Side-chain swaps in a minibinder for an EF-hand protein

The target was a putative EF-hand domain-containing protein from Strigomonadinae, or possibly one domain of it.

Target sequence: MTLNEAQKNQVRLHFLLLDEDSDGKIEVSQLGSFLRAAGLYPTDAEVQGITGVVDPDGTGQVTEERALEAVESLWPRRTSAEELREAFKVLDEDSDGYLTATDLRHILVNLGLKLSQEEADKVIAMVDKDDESFINIDDLITLLMTPKPLR

Starting binder sequence: MDLEELLREMYRDFMEAEDLEEMLEAIEYRMEIFTEEYMEARERLKEEGTEEAREEVRFLREVLIALLEVWDEVYYSLEIEEEAEEEENQ

Modelled complex:
Amino acid sequence: MTLNEAQKNQVRLHFLLLDEDSDGKIEVSQLGSFLRAAGLYPTDAEVQGITGVVDPDGTGQVTEERALEAVESLWPRRTSAEELREAFKVLDEDSDGYLTATDLRHILVNLGLKLSQEEADKVIAMVDKDDESFINIDDLITLLMTPKPLR
Amino acid sequence: MDLEELLREMYRDFMEAEDLEEMLEAIEYRMEIFTEEYMEARERLKEEGTEEAREEVRFLREVLIALLEVWDEVYYSLEIEEEAEEEENQ
């Protein structure tokens, strides 16, 4: 799967908003945030690895072209909604489309995302709007799939 | 017009779309317009350096961030619906 032109334009706009000096470059320290804004969730090791590709001379800065290349190189490994749904089906023992807050917290802290307890509680609060302790799987997938714009 | 009023008017227009694809196109049209205005405002700030120019850049930045949030929500809602449909057919 590759980015289409609409997705590339969104990535370019995120870059434009990060490039406050209008010099066509962002700081290497912003690369992780930029990738997350594009809907990617690289590990610190992956960010470090891609840094060596996009800033091989160690200037500390990344051009728009190189930043887009980083997104394109990581895009095939992006988790799909189908993959997330299949993973959550394993935990939805009643097959009713809901997870308990306890099960979700366990996944967020202990499995792929490795969030802190506080971070996991924030995610749960965002999807458990009525504080019912049951979380709609479709709402959770939408939250996880939707990139968070930089602020 | 202030930020909340502008956003409310644009969201109202987006909600007139018949489906998510049409809504996405309307959002993208507004993003193109405001991206051009943002770039022009940044040039004016660079040339003039006034607080008024700085406030204009800040305003347009917030408009674009809000449009990106809506674009992301609509775009990935379409992707999620398409992937769920494929699962049902498999």

All structures and binding effects described here were predicted by computation, and none was measured in an experiment.

The first design put valine in place of Ile80, which sat in the binder's third helix and packed against the target's Ala81, Ile141 and Met145. The swap was expected to enhance affinity, and this design became the running best. Val80 rested on the target's Asp138 and Ile141. The binder's Tyr76 gained a hydrogen bond to target Arg78 and its Glu83 a salt bridge to target Arg85, while its Glu62 lost a salt bridge to target Arg151. Removing one carbon may have let the helix settle differently, though no single contact explained the gain.

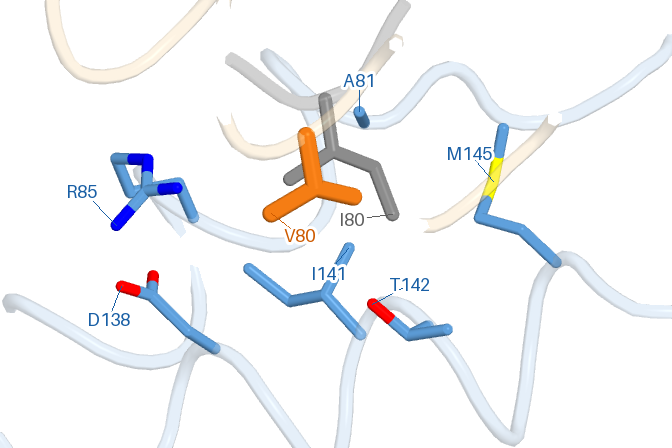
Valine (orange) in place of Ile80 (gray), with target residues in blue, including Ala81, Asp138, Ile141 and Met145. Here and below, any dashes link polar atoms that lie close in one sampled model; the text follows the consensus of the predictions, so the two can differ.

The next design had glutamine in place of Met31, a second-helix residue that only grazed the target's Leu13. This was expected to enhance affinity, so Gln31 joined Val80 in the running best. Glutamine packed on target Leu13 and hydrogen-bonded to target Gln10, while the binder's Asp72 lost its bond to Gln10 and its Tyr76 let go of target Arg78. The likely advantage was that glutamine offers a reach similar to methionine's, with an amide tip suited to a polar partner.

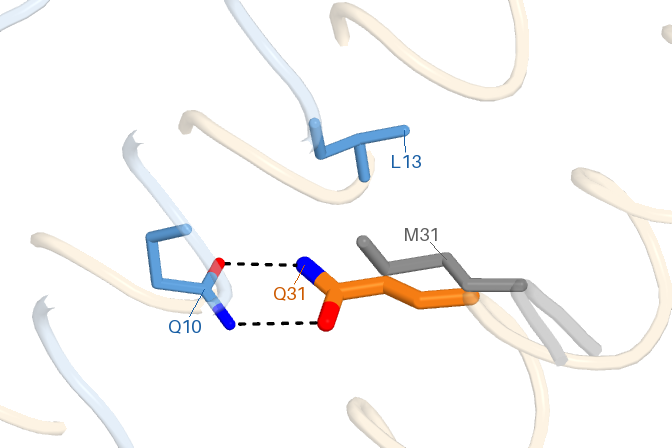
Glutamine in place of Met31, with target Gln10 and Leu13.

Phenylalanine was then tried in place of Ile65, which lay in the third helix and just brushed the target's Leu17. The swap was expected to reduce affinity and was dropped. The ring packed on target His14 and Leu17, but the binder shifted, and its Arg61 stopped packing on Leu17. Despite new contacts elsewhere, including a salt bridge from binder Asp72 to target Arg78, the rigid ring probably took more room than the site comfortably allowed.

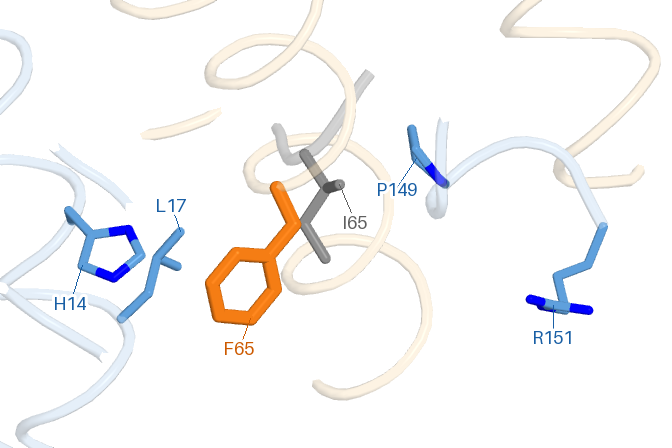
Phenylalanine in place of Ile65, with target His14, Leu17, Pro149 and Arg151.

Another design carried glycine in place of the binder's Glu86, near the end of the third helix and without lasting target contact. Expected affinity was about the same, and the running best stood. Glycine made no steady contact either, though the binder's Leu68 and Glu69 gained packing on target Pro149. This side chain apparently contributed little.

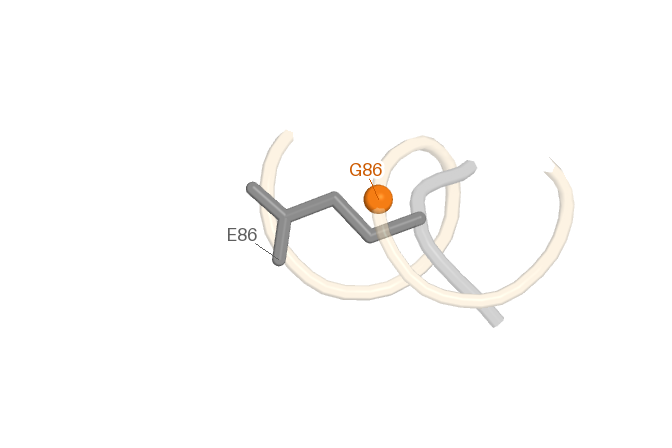
Glycine in place of binder Glu86, with the old binder laid onto the new pose and no target residue close enough to draw.

Isoleucine went in place of Arg61, a third-helix residue that packed on the target's Leu17 and hydrogen-bonded to its backbone. Affinity was expected to fall sharply, and the swap was discarded. Ile61 hardly reached Leu17, and the binder moved on the target. A short, nonpolar side chain cannot donate a hydrogen bond to a backbone carbonyl, so the swap probably removed an anchor.

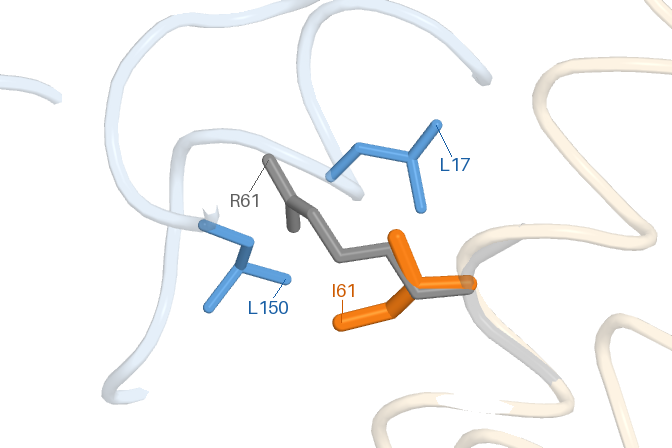
Isoleucine in place of Arg61, with target Leu17 and Leu150 and the old binder laid onto the new pose.

The following design used histidine in place of Arg42. From the second helix, this arginine hydrogen-bonded to the target's Ser22 and to the backbone of its Leu16, Asp19 and Glu20, also packing on Glu20. The swap was expected to leave affinity essentially unchanged and was not kept. His42 merely packed on target Ser22, while binder Glu69 gained packing on target Pro149 and binder Val80 on target Ile141. Arginine's bonds to this loop may have been worth little more than the bonds to water they replaced.

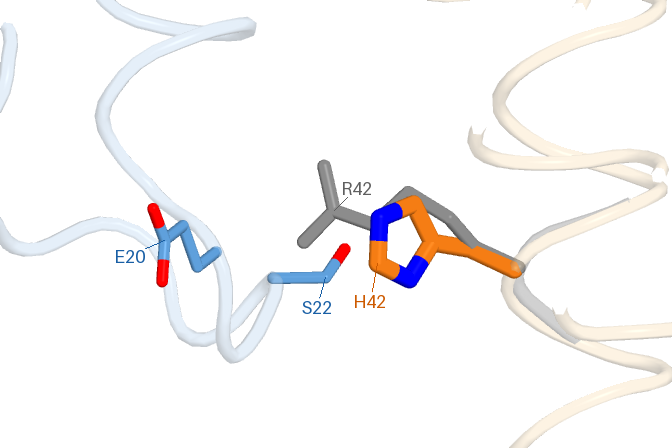
Histidine in place of Arg42, with target Glu20 and Ser22 and the old binder laid onto the new pose.

Valine was tested in place of Arg61, again exchanging the side chain that lay against target Leu17 and bonded to its backbone. This design was expected to reduce affinity greatly, so arginine stayed. No reliable binding arrangement emerged, leaving no new contacts to interpret. Valine, like isoleucine, is short, branched and nonpolar, which suggested that the position needed arginine's reach, its hydrogen bond or both.

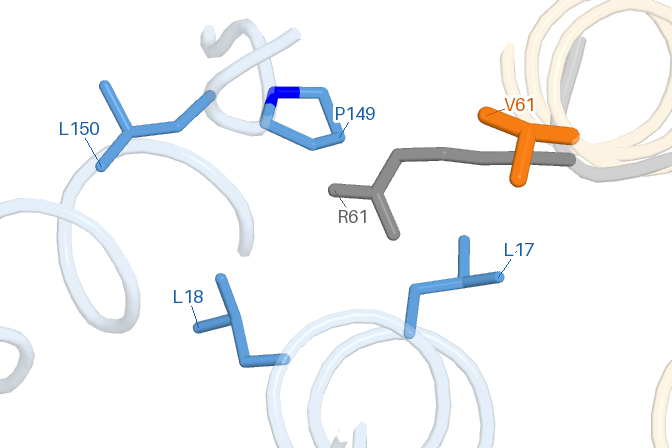
Valine in place of Arg61, laid onto the earlier design's pose, with target Leu17, Leu18, Pro149 and Leu150.

Next came tyrosine in place of Arg42, the residue bonded to the target's Leu16, Asp19, Glu20 and Ser22. Affinity was expected to decline, and the running best was retained. Tyr42 hydrogen-bonded to the backbone of target Glu20 and packed on target Glu20, Asp21 and Ser22, while the binder's Glu87 came near the like-charged target Glu82. That repulsion or an awkward fit may have mattered. Lost hydrogen bonds alone were an unlikely cause, since histidine had given up more.

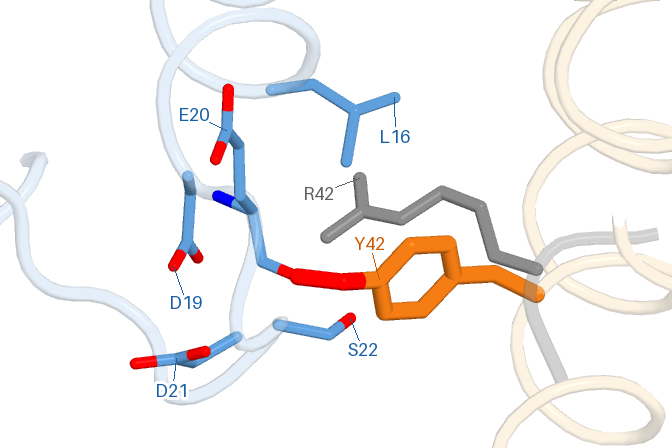
Tyrosine in place of Arg42, with target Leu16, Asp19, Glu20, Asp21 and Ser22.

A further design set phenylalanine in place of Arg42, against the same target loop. Little change in affinity was expected, and arginine was kept. Phe42 packed on target Glu20, Asp21 and Ser22 without any hydrogen bond. Ring packing could apparently stand in for arginine's bonds. Tyrosine differs from phenylalanine only by a hydroxyl, so that group seemed to be its liability, although the contacts did not show why.

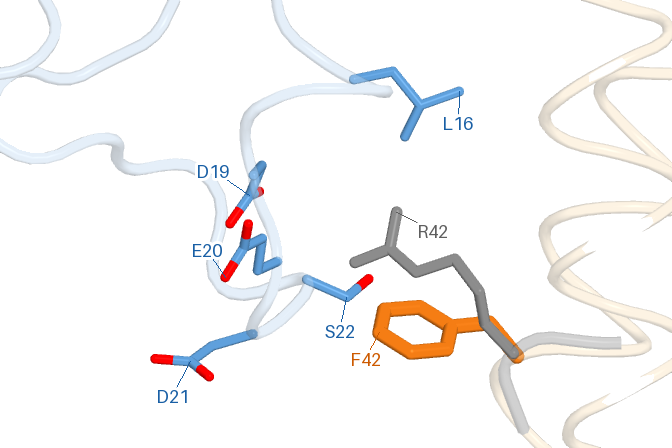
Phenylalanine in place of Arg42, with target Leu16, Asp19, Glu20, Asp21 and Ser22.

Phenylalanine was also tried in place of Glu62, a third-helix residue with no persistent target contact in the running best. The swap was expected to reduce affinity and was set aside. The ring found no steady partner either, so the contacts left the result unexplained. Possibly a negative charge was useful near the target's Arg151 even without a stable salt bridge.

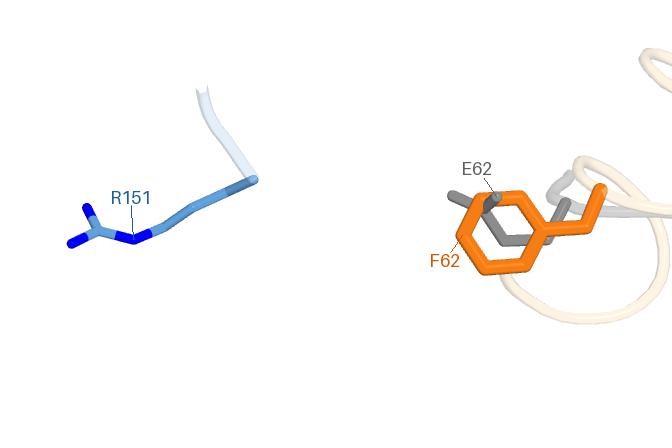
Phenylalanine in place of Glu62, with target Arg151.

Then asparagine went in place of Asp72, midway along the third helix, where the aspartate had no stable hold on the target. This design was expected to enhance affinity and became the running best, carrying Gln31, Asn72 and Val80. Asn72 packed on target Pro147 and hydrogen-bonded to its backbone. The binder's Leu68 and Glu69 also gained packing on target Pro149, and its Tyr76 bonded to target Gln7. Proline's backbone offers only a carbonyl acceptor, to which asparagine can donate a hydrogen bond and charged aspartate cannot. That difference probably drove the gain.

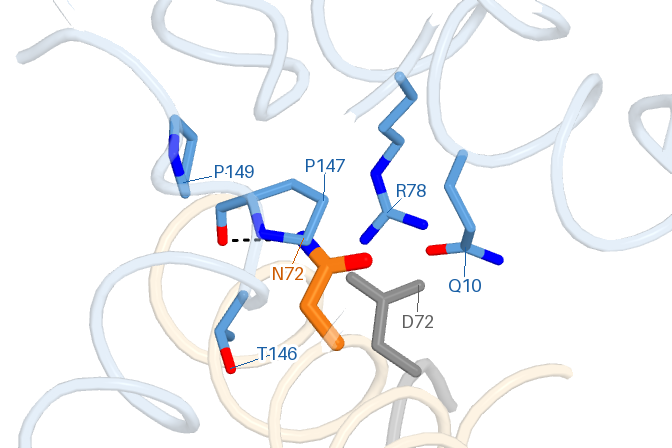
Asparagine in place of Asp72, with target Gln10, Arg78, Thr146, Pro147 and Pro149.

The next swap was aspartate in place of Glu62, which in the new running best again formed a salt bridge with target Arg151. Affinity was expected to hold roughly steady, and glutamate remained. The shorter Asp62 only skimmed Arg151. Together with the phenylalanine result, this suggested that a nearby negative charge mattered more than the direct bridge.

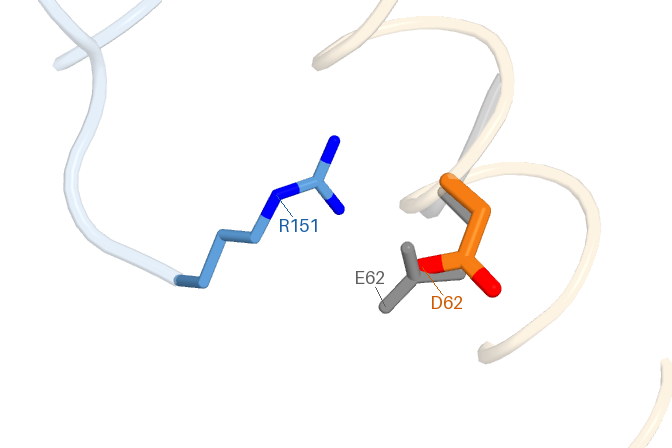
Aspartate in place of Glu62, with target Arg151.

Leucine was tried in place of Ile65, which now lightly touched the target's Leu17, Pro149, Leu150 and Arg151. No appreciable change in affinity was expected, so the running best stayed as it was. Leu65 packed more fully on target Leu17, Pro149 and Arg151. The site seemed to accept either medium-sized aliphatic side chain more readily than phenylalanine, without rewarding the extra contact.

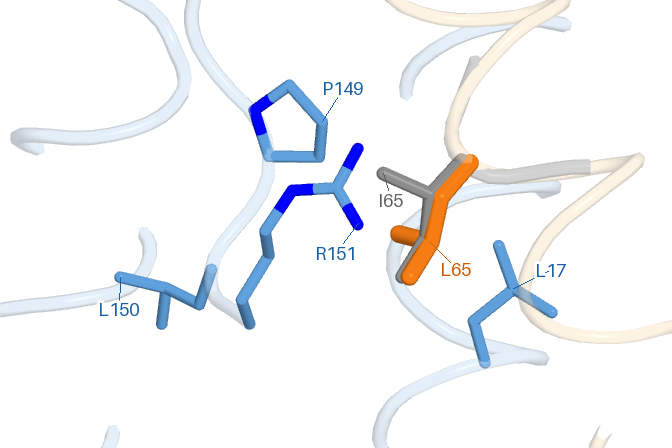
Leucine in place of Ile65, with target Leu17, Pro149, Leu150 and Arg151.

Another design put lysine in place of Val80, which by then packed on the target's Ala81, Ile141 and Met145. Its expected affinity was much like that of the running best, and valine was retained. Lys80 hydrogen-bonded to target Thr142, while the binder's Glu83 lost its contacts with target Ala81 and Glu82. The new bond may have offset these losses, and the position evidently did not require a nonpolar residue.

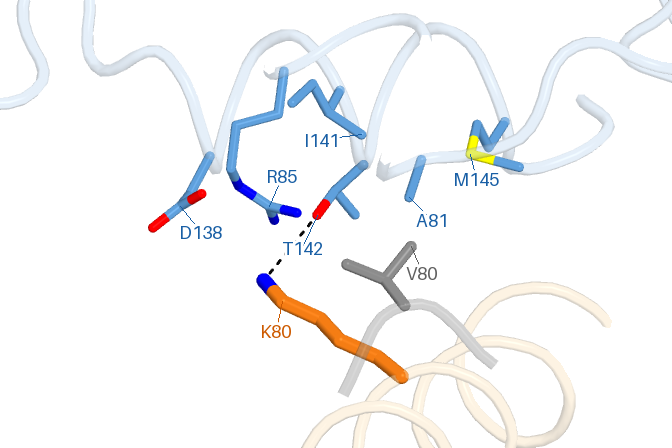
Lysine in place of Val80, with target Ala81, Ile141, Thr142 and Met145 among the residues drawn.

Aspartate then went in place of Glu79, a third-helix residue salt-bridged to the target's Arg78. The swap was expected to be about neutral for affinity and was not carried forward. Asp79 had no lasting target contact, and binder Val80 lost its packing on target Ala81 and Met145. The bridge probably added little, as is common for ion pairs that compete with water.

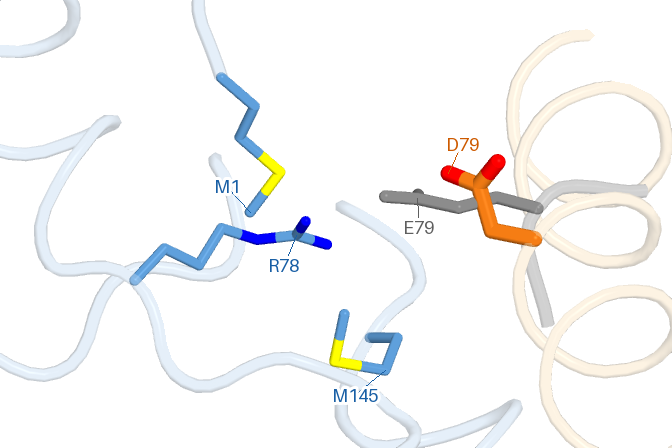
Aspartate in place of Glu79, with target Met1, Arg78 and Met145.

The best design overall had glutamine in place of Met31, asparagine in place of Asp72 and valine in place of Ile80. Together, these swaps were expected to enhance affinity greatly over the starting binder, and the interface was predicted with confidence.

Best binder sequence: MDLEELLREMYRDFMEAEDLEEMLEAIEYRQEIFTEEYMEARERLKEEGTEEAREEVRFLREVLIALLEVWNEVYYSLEVEEEAEEEENQ

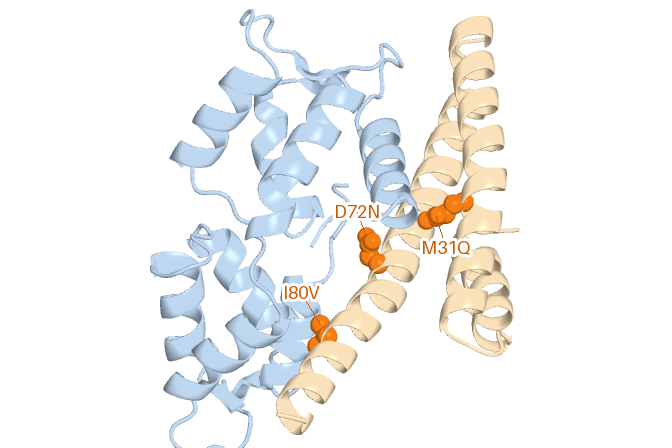
The whole final complex, with the target in pale blue, the binder in pale orange and side chains that differ from the start as orange spheres.

For this target, the predictions favored a binder that combined nonpolar packing with a few well-placed hydrogen bonds. The binder's Tyr38, Met39, Leu64, Leu68 and Trp71 covered the target helix running from Ala6 to Leu17, and its Tyr76 lay against target Trp75, Arg78, Thr146 and Pro147, though none of these positions was varied. Among those tested, binder position 61 was the most sensitive and favored arginine, bonded to the backbone of target Leu17. Neutral amides were favored at binder positions 31 and 72, facing target Gln10 and Pro147.

Elsewhere on the binder, the predictions preferred valine to isoleucine at position 80, with lysine about as good as valine, and favored an acidic residue at 62 and isoleucine or leucine at 65. Position 42 accepted arginine, histidine or phenylalanine, while the swaps at 79 and 86 made little difference. The predictions argued against tyrosine at 42, phenylalanine at 62 or 65 and, most strongly, short branched nonpolar residues at 61.